# Tuning a minibinder against an EVE domain-containing protein

The target is an EVE domain-containing protein, shown here as the sequence being modelled: MSFWLAKTEPNTFSYADLERLKKDMWDGVRNFTAAKHIKNMQPSDLILIYHSGKERAIVGVAEVTSDPYPDPTSSDSRFVTVDVIPCHRLHRPVTLREIKALPAFANWELVRQSRLSVMPVSESHWQLIMKLSAQP

Its binding site is built mostly from helices and loops. It is rich in positive side chains, including R56, R78, K100, R112 and R115, and offers an aromatic ring, F32, between polar N31 and T33.

The starting design is a helical minibinder of 71 residues: SFAEYAVREGERYLEYLERKRRITRAELRRLFRYADIFDMIVYLSEDAPELQRRYTEFMSRLTDLLDAAEQ

Predicted structure:
């Protein structure tokens, strides 16, 4: 089981939208580095859902429920997607600002590559994010 | 090669923007096009760890540039 983070602009597609739909594909990824990460996903992997735009925070957890497959919204078959279901919201959002303030995250792609929309999350980063979320 | 030329042009453009006091939206869009080209070149190059390292550095510096522009 691996951990990932995926970004979405909440005015376009939010965690609440995923909760309402109960299942959706994570389509529309058009960066090749991000597509490579999606190709490494497996069923039962967990994804931190990050709201970009003004919110800039991790808000919830989703689960991968399919192998990667060509993104049907793309004319280029090199781009891929997976199916996801909502799992649970974080106790509170964990903001990019507080993540940037912690040295443990200094080399993480969320901090280092602001334009990357899909990235791995180490087990230690996952645990720290969950710990932060459990605090007021 | 054409790939190396395109990558170096993007790296030079980033260096140019890093020295400016003010960066226009048109300049940022041009930088983003270089980033997209670099991303594609890395993808097509398969096992090219030095090119991957340059890409990672390029994207980190681009991120620093964007963070500075927000202040």
């Amino acid at each position: 089981m691996s951990f990932w983070l995926a970004k979405t602009e909440p005015n376009t597609f939010s965690y609440a939208d995923l909760e309402r739909l109960k299942k959706d594909m994570w389509d529309g990824v058009r960066n090749f580095t991000a597509a490579k990460h999606i190709k490494n996903m497996q069923p039962s992997d967990l994804i931190l859902i990050y709201h970009s735009g003004k919110e800039r925070a991790i808000v919830g957890v989703a689960e991968v429920t399919s192998d990667p497959y060509p993104d049907p919204t793309s004319s280029d078959s090199r781009f891929v997607t997976v199916d996801v279901i909502p799992c649970h919201r974080l106790h509170r959002p964990v903001t990019l600002r507080e993540i940037k303030a912690l040295p443990a995250f200094a080399n993480w792609e969320l901090v280092r590559q602001s334009r990357l929309s899909v990235m791995p999350v180490s087990e230690s980063h996952w645990q720290l994010i969950m710990k932060l979320s459990a605090q007021p | 090669s054409f790939a190396e030329y395109a990558v170096r042009e993007g790296e030079r453009y980033l260096e140019y923007l890093e020295r400016k006091r003010r960066i226009t939206r048109a300049e940022l869009r041009r930088l983003f096009r270089y980033a997209d080209i670099f991303d594609m070149i890395v993808y097509l190059s398969e096992d090219a760890p030095e090119l991957q390292r340059r890409y990672t550095e390029f994207m980190s510096r681009l991120t620093d540039l964007l963070d500075a522009a927000e202040q």

Every structure and change in binding described here is a computed prediction, and nothing is measured. Each variant is compared with its parent, the best design so far, and substitutions always refer to the binder.

## Hydrogen bonds to the target backbone

Could T63D cost the binder some of its grip on the target?

Result: Yes, the predicted grip loosens greatly. Binder T63, on helix 3, nestles against target R112 and S114, hydrogen-bonding to both backbones and to the S114 side chain. The variant cannot be placed reliably, so we can only infer that a charged aspartate suits this close fit poorly.

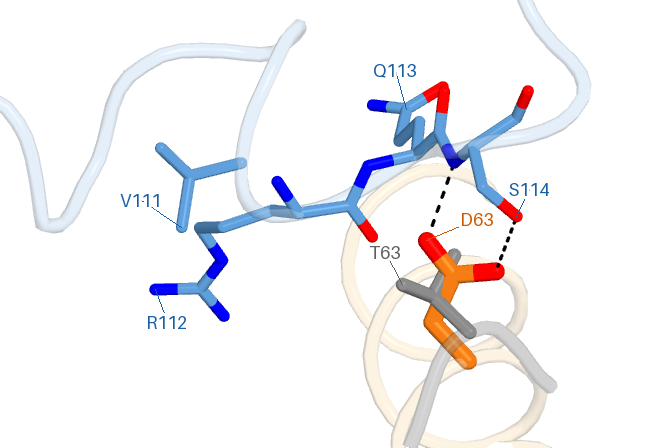
T63D beside target R112 and S114, with the old side chain gray, the new one orange and target residues blue. The close-ups each come from a single predicted structure, whose polar contacts are dashed; the text counts only contacts that most of the models share.

Would you expect D39F to help this binder engage the target?

Result: No, it should hinder engagement severely. Binder D39, on helix 2, hydrogen-bonds to target N31 and T33 and to the backbone of target F32 and T33. Phenylalanine cannot accept these bonds, which may explain why no dependable binding arrangement emerges.

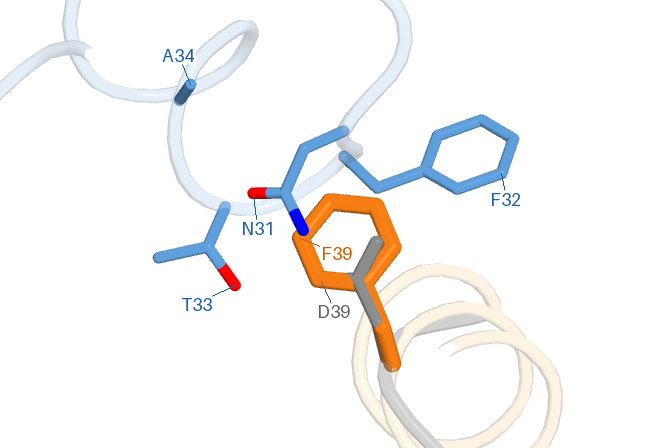
D39F laid onto the parent's pose, near target N31, F32 and T33.

## Facing the target's arginines

Is the M59E variant a stronger or weaker binder than the parent?

Result: Stronger, by prediction. Methionine rests against target Q113 and R115. Glutamate keeps the Q113 contact and forms a salt bridge with R115, as binder D36 now does too. Charge pairing is the likely benefit, and this variant becomes the parent.

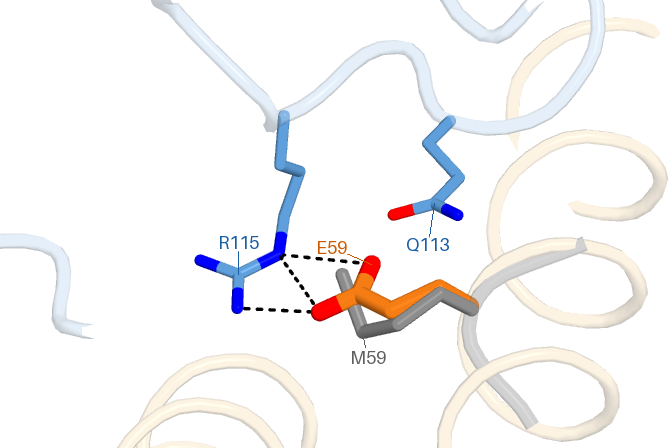
M59E with target Q113 and R115.

Is M40E bad news for binding?

Result: No, it is good news for predicted binding. Like methionine, glutamate lies against target F32, but it also forms a salt bridge with target R78. It seems to add attraction without sacrificing packing, and M40E is carried forward.

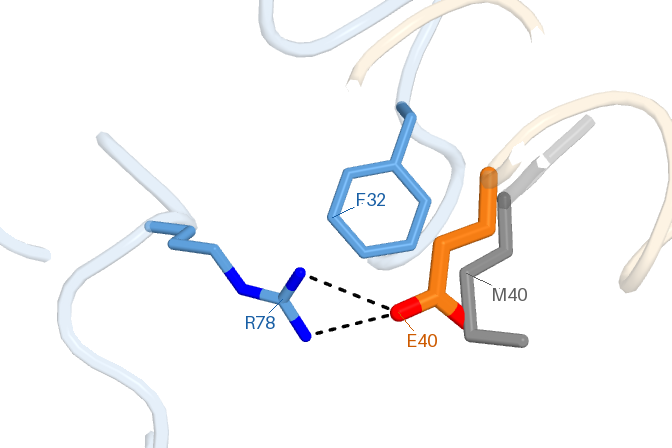
M40E with target F32 and R78.

What happens to binding in the A3Y+L44D variant?

Result: It is expected to stay put. Binder position 3, on helix 1, makes no lasting target contact with either side chain. On helix 2, L44 only grazes target R78, whereas D44 forms a salt bridge with it. Despite that bridge, the pair brings no net gain and is not kept.

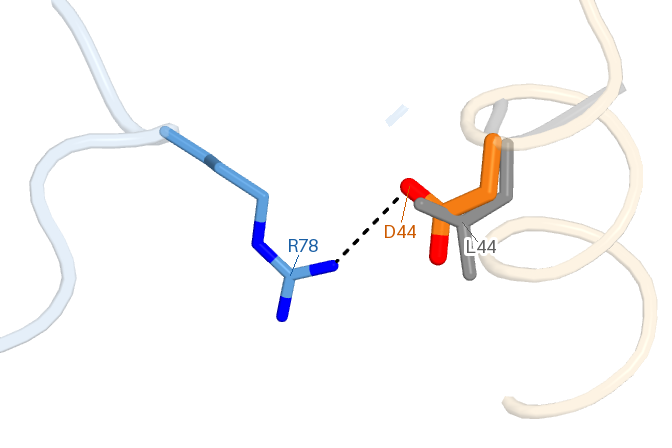
L44D with target R78.

Is binding preserved, improved or reduced following L44D+S60E?

Result: Improved, in the model. Binder D44 again pairs with target R78. S60 only brushes target R112 in this parent, while the longer E60 lies along it and forms a salt bridge. The previous variant suggests that S60E matters more, but neither substitution is tested alone. Both join the parent.

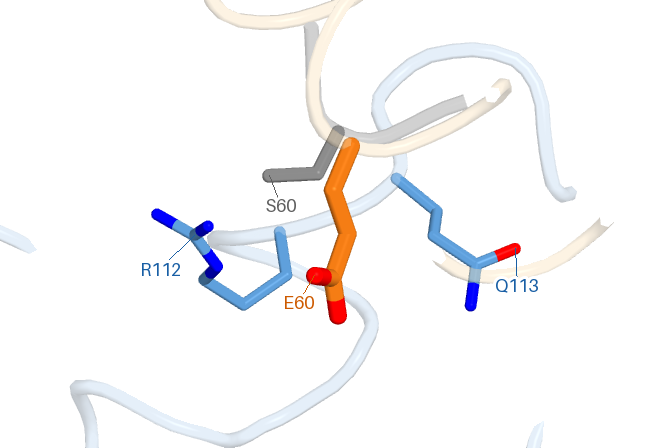
S60E with target R112 and Q113.

## Aromatic rings near target R115 and F32

Could E59Y loosen the binder's hold?

Result: Yes, the computed hold is far weaker. Tyrosine touches target Q113, R115 and L116 and hydrogen-bonds to the backbone of the last two, while binder Y55 and L66 also gain contacts. However, target R115 loses its salt bridges to binder E59 and D36. The extra contacts apparently cannot replace that charge pairing.

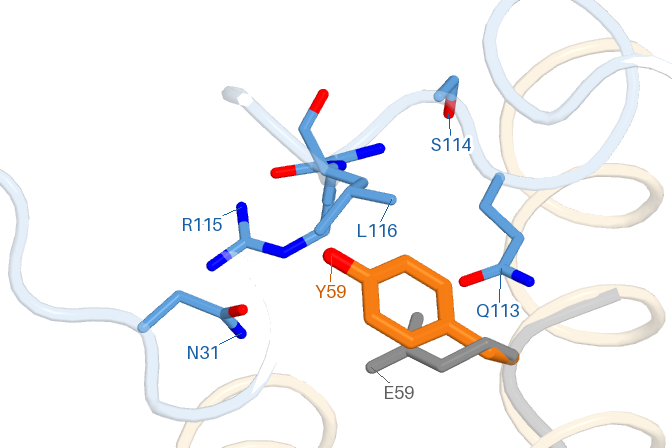
E59Y with target Q113, R115 and L116.

Would you expect Y43R to help engagement?

Result: No, it is predicted to be a major hindrance. Binder Y43 sits against target F32 and R78 and hydrogen-bonds to target K39. The variant has no reliable placement, but arginine plausibly both forfeits the ring's packing and repels these positive neighbours.

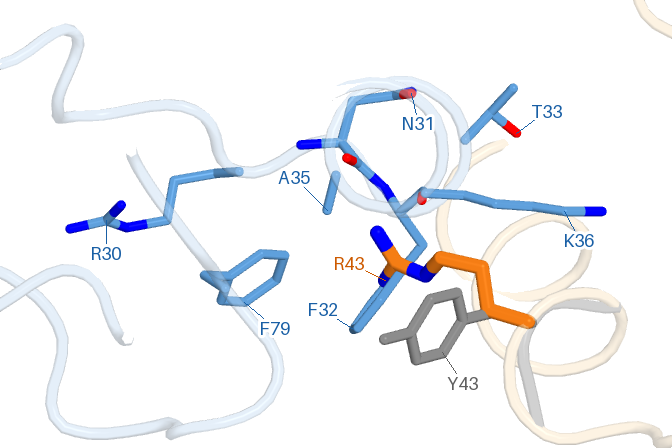
Y43R laid onto the parent's pose, near target F32, T33 and K36.

## Around target K100 and the R115 loop

Does F32L+T63D make a stronger or weaker binder than the parent?

Result: Weaker, as modelled. Binder L32 keeps the phenylalanine's contact with target R115. D63 still hydrogen-bonds to target S114 but loses the bond to the R112 backbone. The salt bridges from binder D67 and E70 to target K100 and R56 also disappear. Its earlier result makes T63D the likelier cause, though F32L is not tested alone.

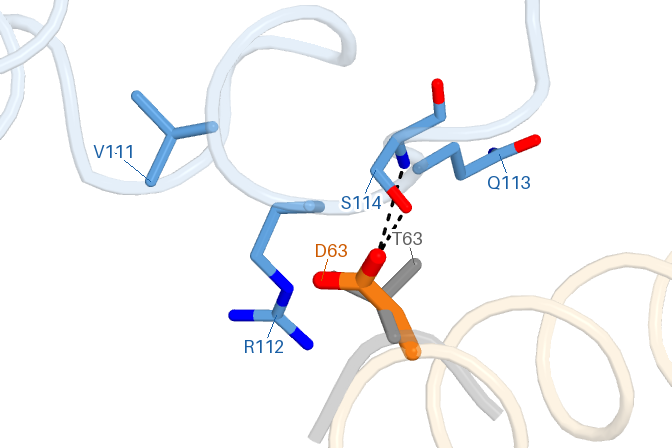
T63D with target V111, R112, Q113 and S114.

Does D67E spell trouble for binding?

Result: No, the prediction is neither good nor bad. Both acids form a salt bridge with target K100, whose flexible side chain probably accommodates the difference in length. The parent keeps D67.

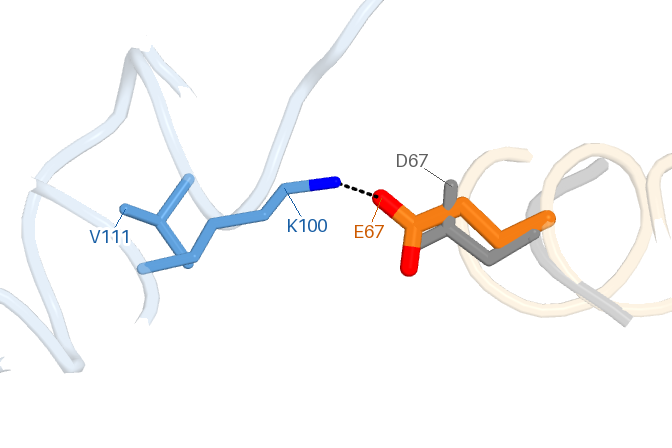
D67E with target K100 and V111.

What happens to binding with F32I?

Result: Predicted binding stays about level. Isoleucine leans on target R115 as the ring does, so an aromatic residue seems unnecessary here. Added packing from binder E40 and L66 onto target R78 and R115, respectively, brings no clear benefit, and the parent is unchanged.

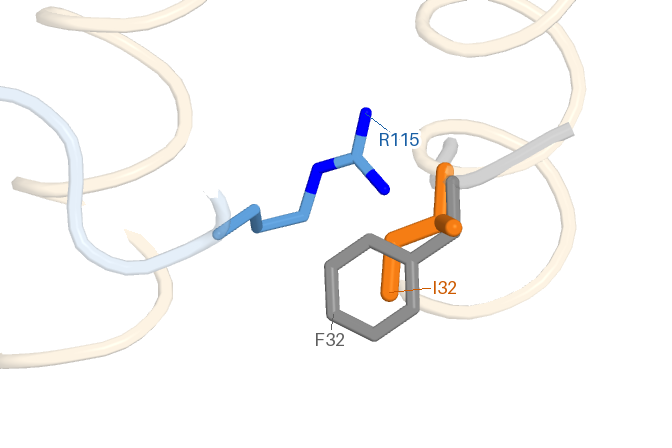
Binder F32I with target R115.

Does E59L preserve, improve or reduce binding?

Result: It reduces predicted binding sharply. Leucine still touches target Q113 but cannot form the salt bridge with R115. Methionine, tyrosine and leucine all fare worse than glutamate here, which points to the negative charge as the useful feature.

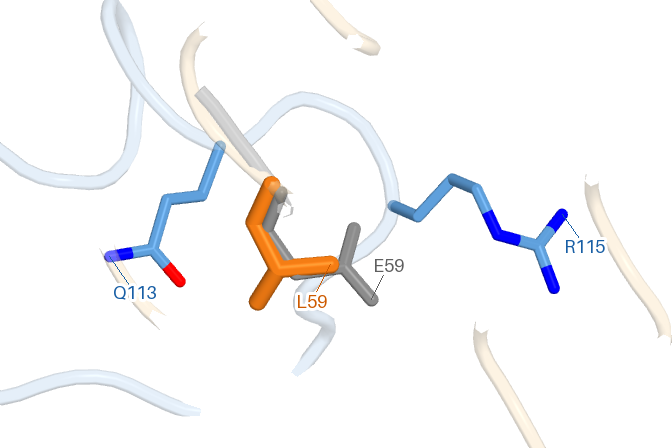
E59L with target Q113 and R115.

## Along binder helix 3

Could A69L cost the binder some grip?

Result: No, the modelled grip stays much as before. Neither side chain makes steady contact with the target, so the added hydrophobic bulk presumably has nothing to engage. A69 stays.

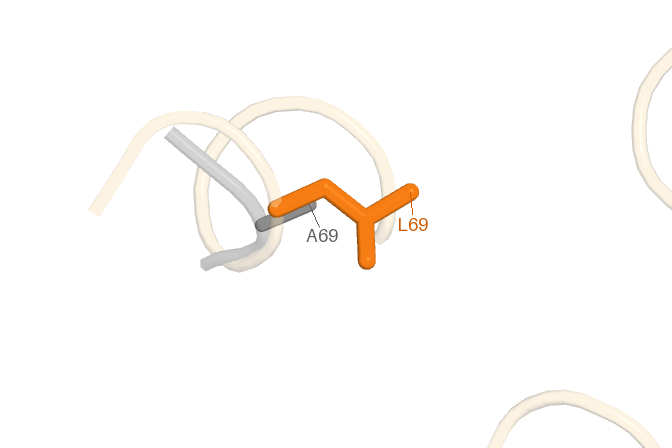
A69L, with no target residue close enough to be drawn.

Should E60N+L66I help the binder engage?

Result: No, engagement is expected to suffer greatly. Neutral N60 still touches target R112 but loses the salt bridge, while binder position 66 only skims target S114 with either side chain. The lost charge is the likelier explanation, although the two substitutions are not separated.

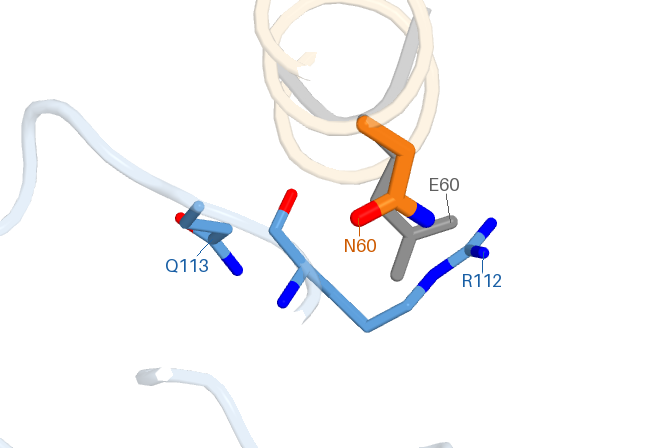
E60N with target R112 and Q113.

## Along binder helix 2

Is the Y43F variant stronger or weaker than the parent?

Result: Neither, it is predicted to be about on par. Phenylalanine gives up the hydrogen bond to target K39 but stays against target F32 and R78. Together with Y43R, this suggests that the ring matters more than its hydroxyl. The parent retains Y43.

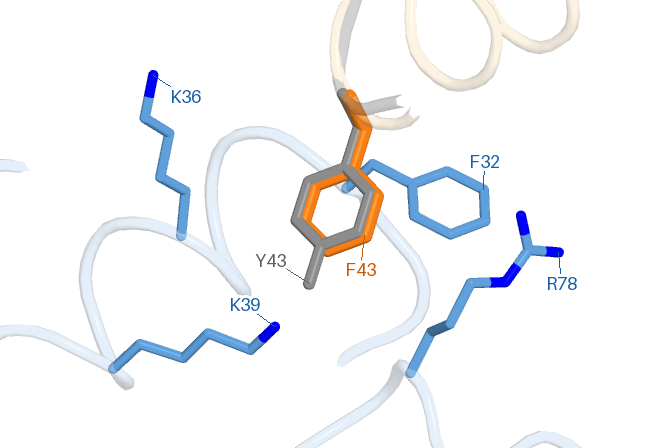
Y43F with target F32, K39 and R78.

Is A35E bad news for the binder?

Result: No, computed binding is about the same. Alanine scarcely reaches target R115, whereas glutamate presses against it and forms a salt bridge. Binder D39 and L66 gain some packing, but D36 and E59 lose their bridges to R115. The acids seem to compete for one arginine, and A35E is not kept.

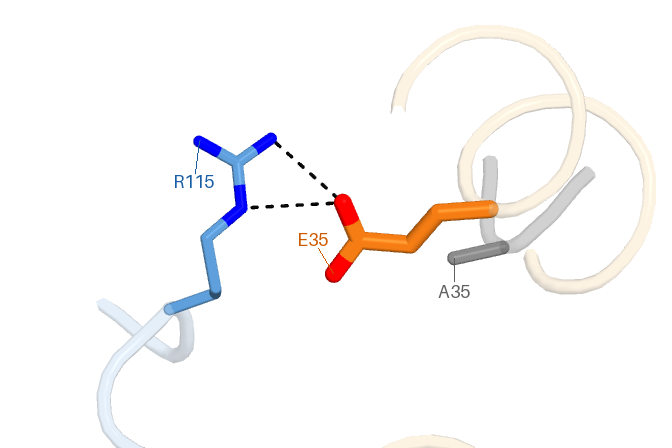
A35E with target R115.

## The whole interface

The best design carries M40E+L44D+M59E+S60E and is predicted to bind far better than the start, with a confidently modelled interface: SFAEYAVREGERYLEYLERKRRITRAELRRLFRYADIFDEIVYDSEDAPELQRRYTEFEERLTDLLDAAEQ

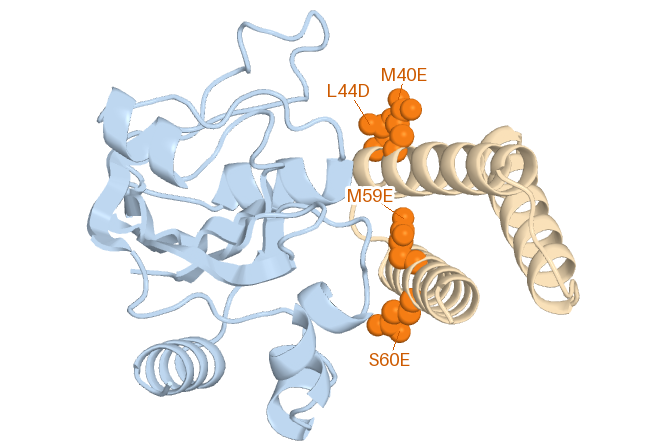
The final complex, with the target pale blue, the binder pale orange and side chains that differ from the start as orange spheres.

The predictions favor acidic side chains on binder helices 2 and 3, spread across the target's positive residues. Glutamate at 59, facing target R115, has the clearest support, followed by glutamate at 40, facing target R78. Binder E60, facing target R112, is supported only by paired substitutions, and the separate value of D44 is uncertain. Either acid serves at 67, opposite target K100.

They also favor keeping the binder's D39 and T63 for their hydrogen bonds to the target backbone, an aromatic ring at 43, and a hydrophobic side chain at 32. They argue against uncharged replacements for E59, phenylalanine at 39, arginine at 43 and, even on this positive surface, aspartate at 63. Little gain is expected from adding bulk away from the interface or crowding another acid around target R115.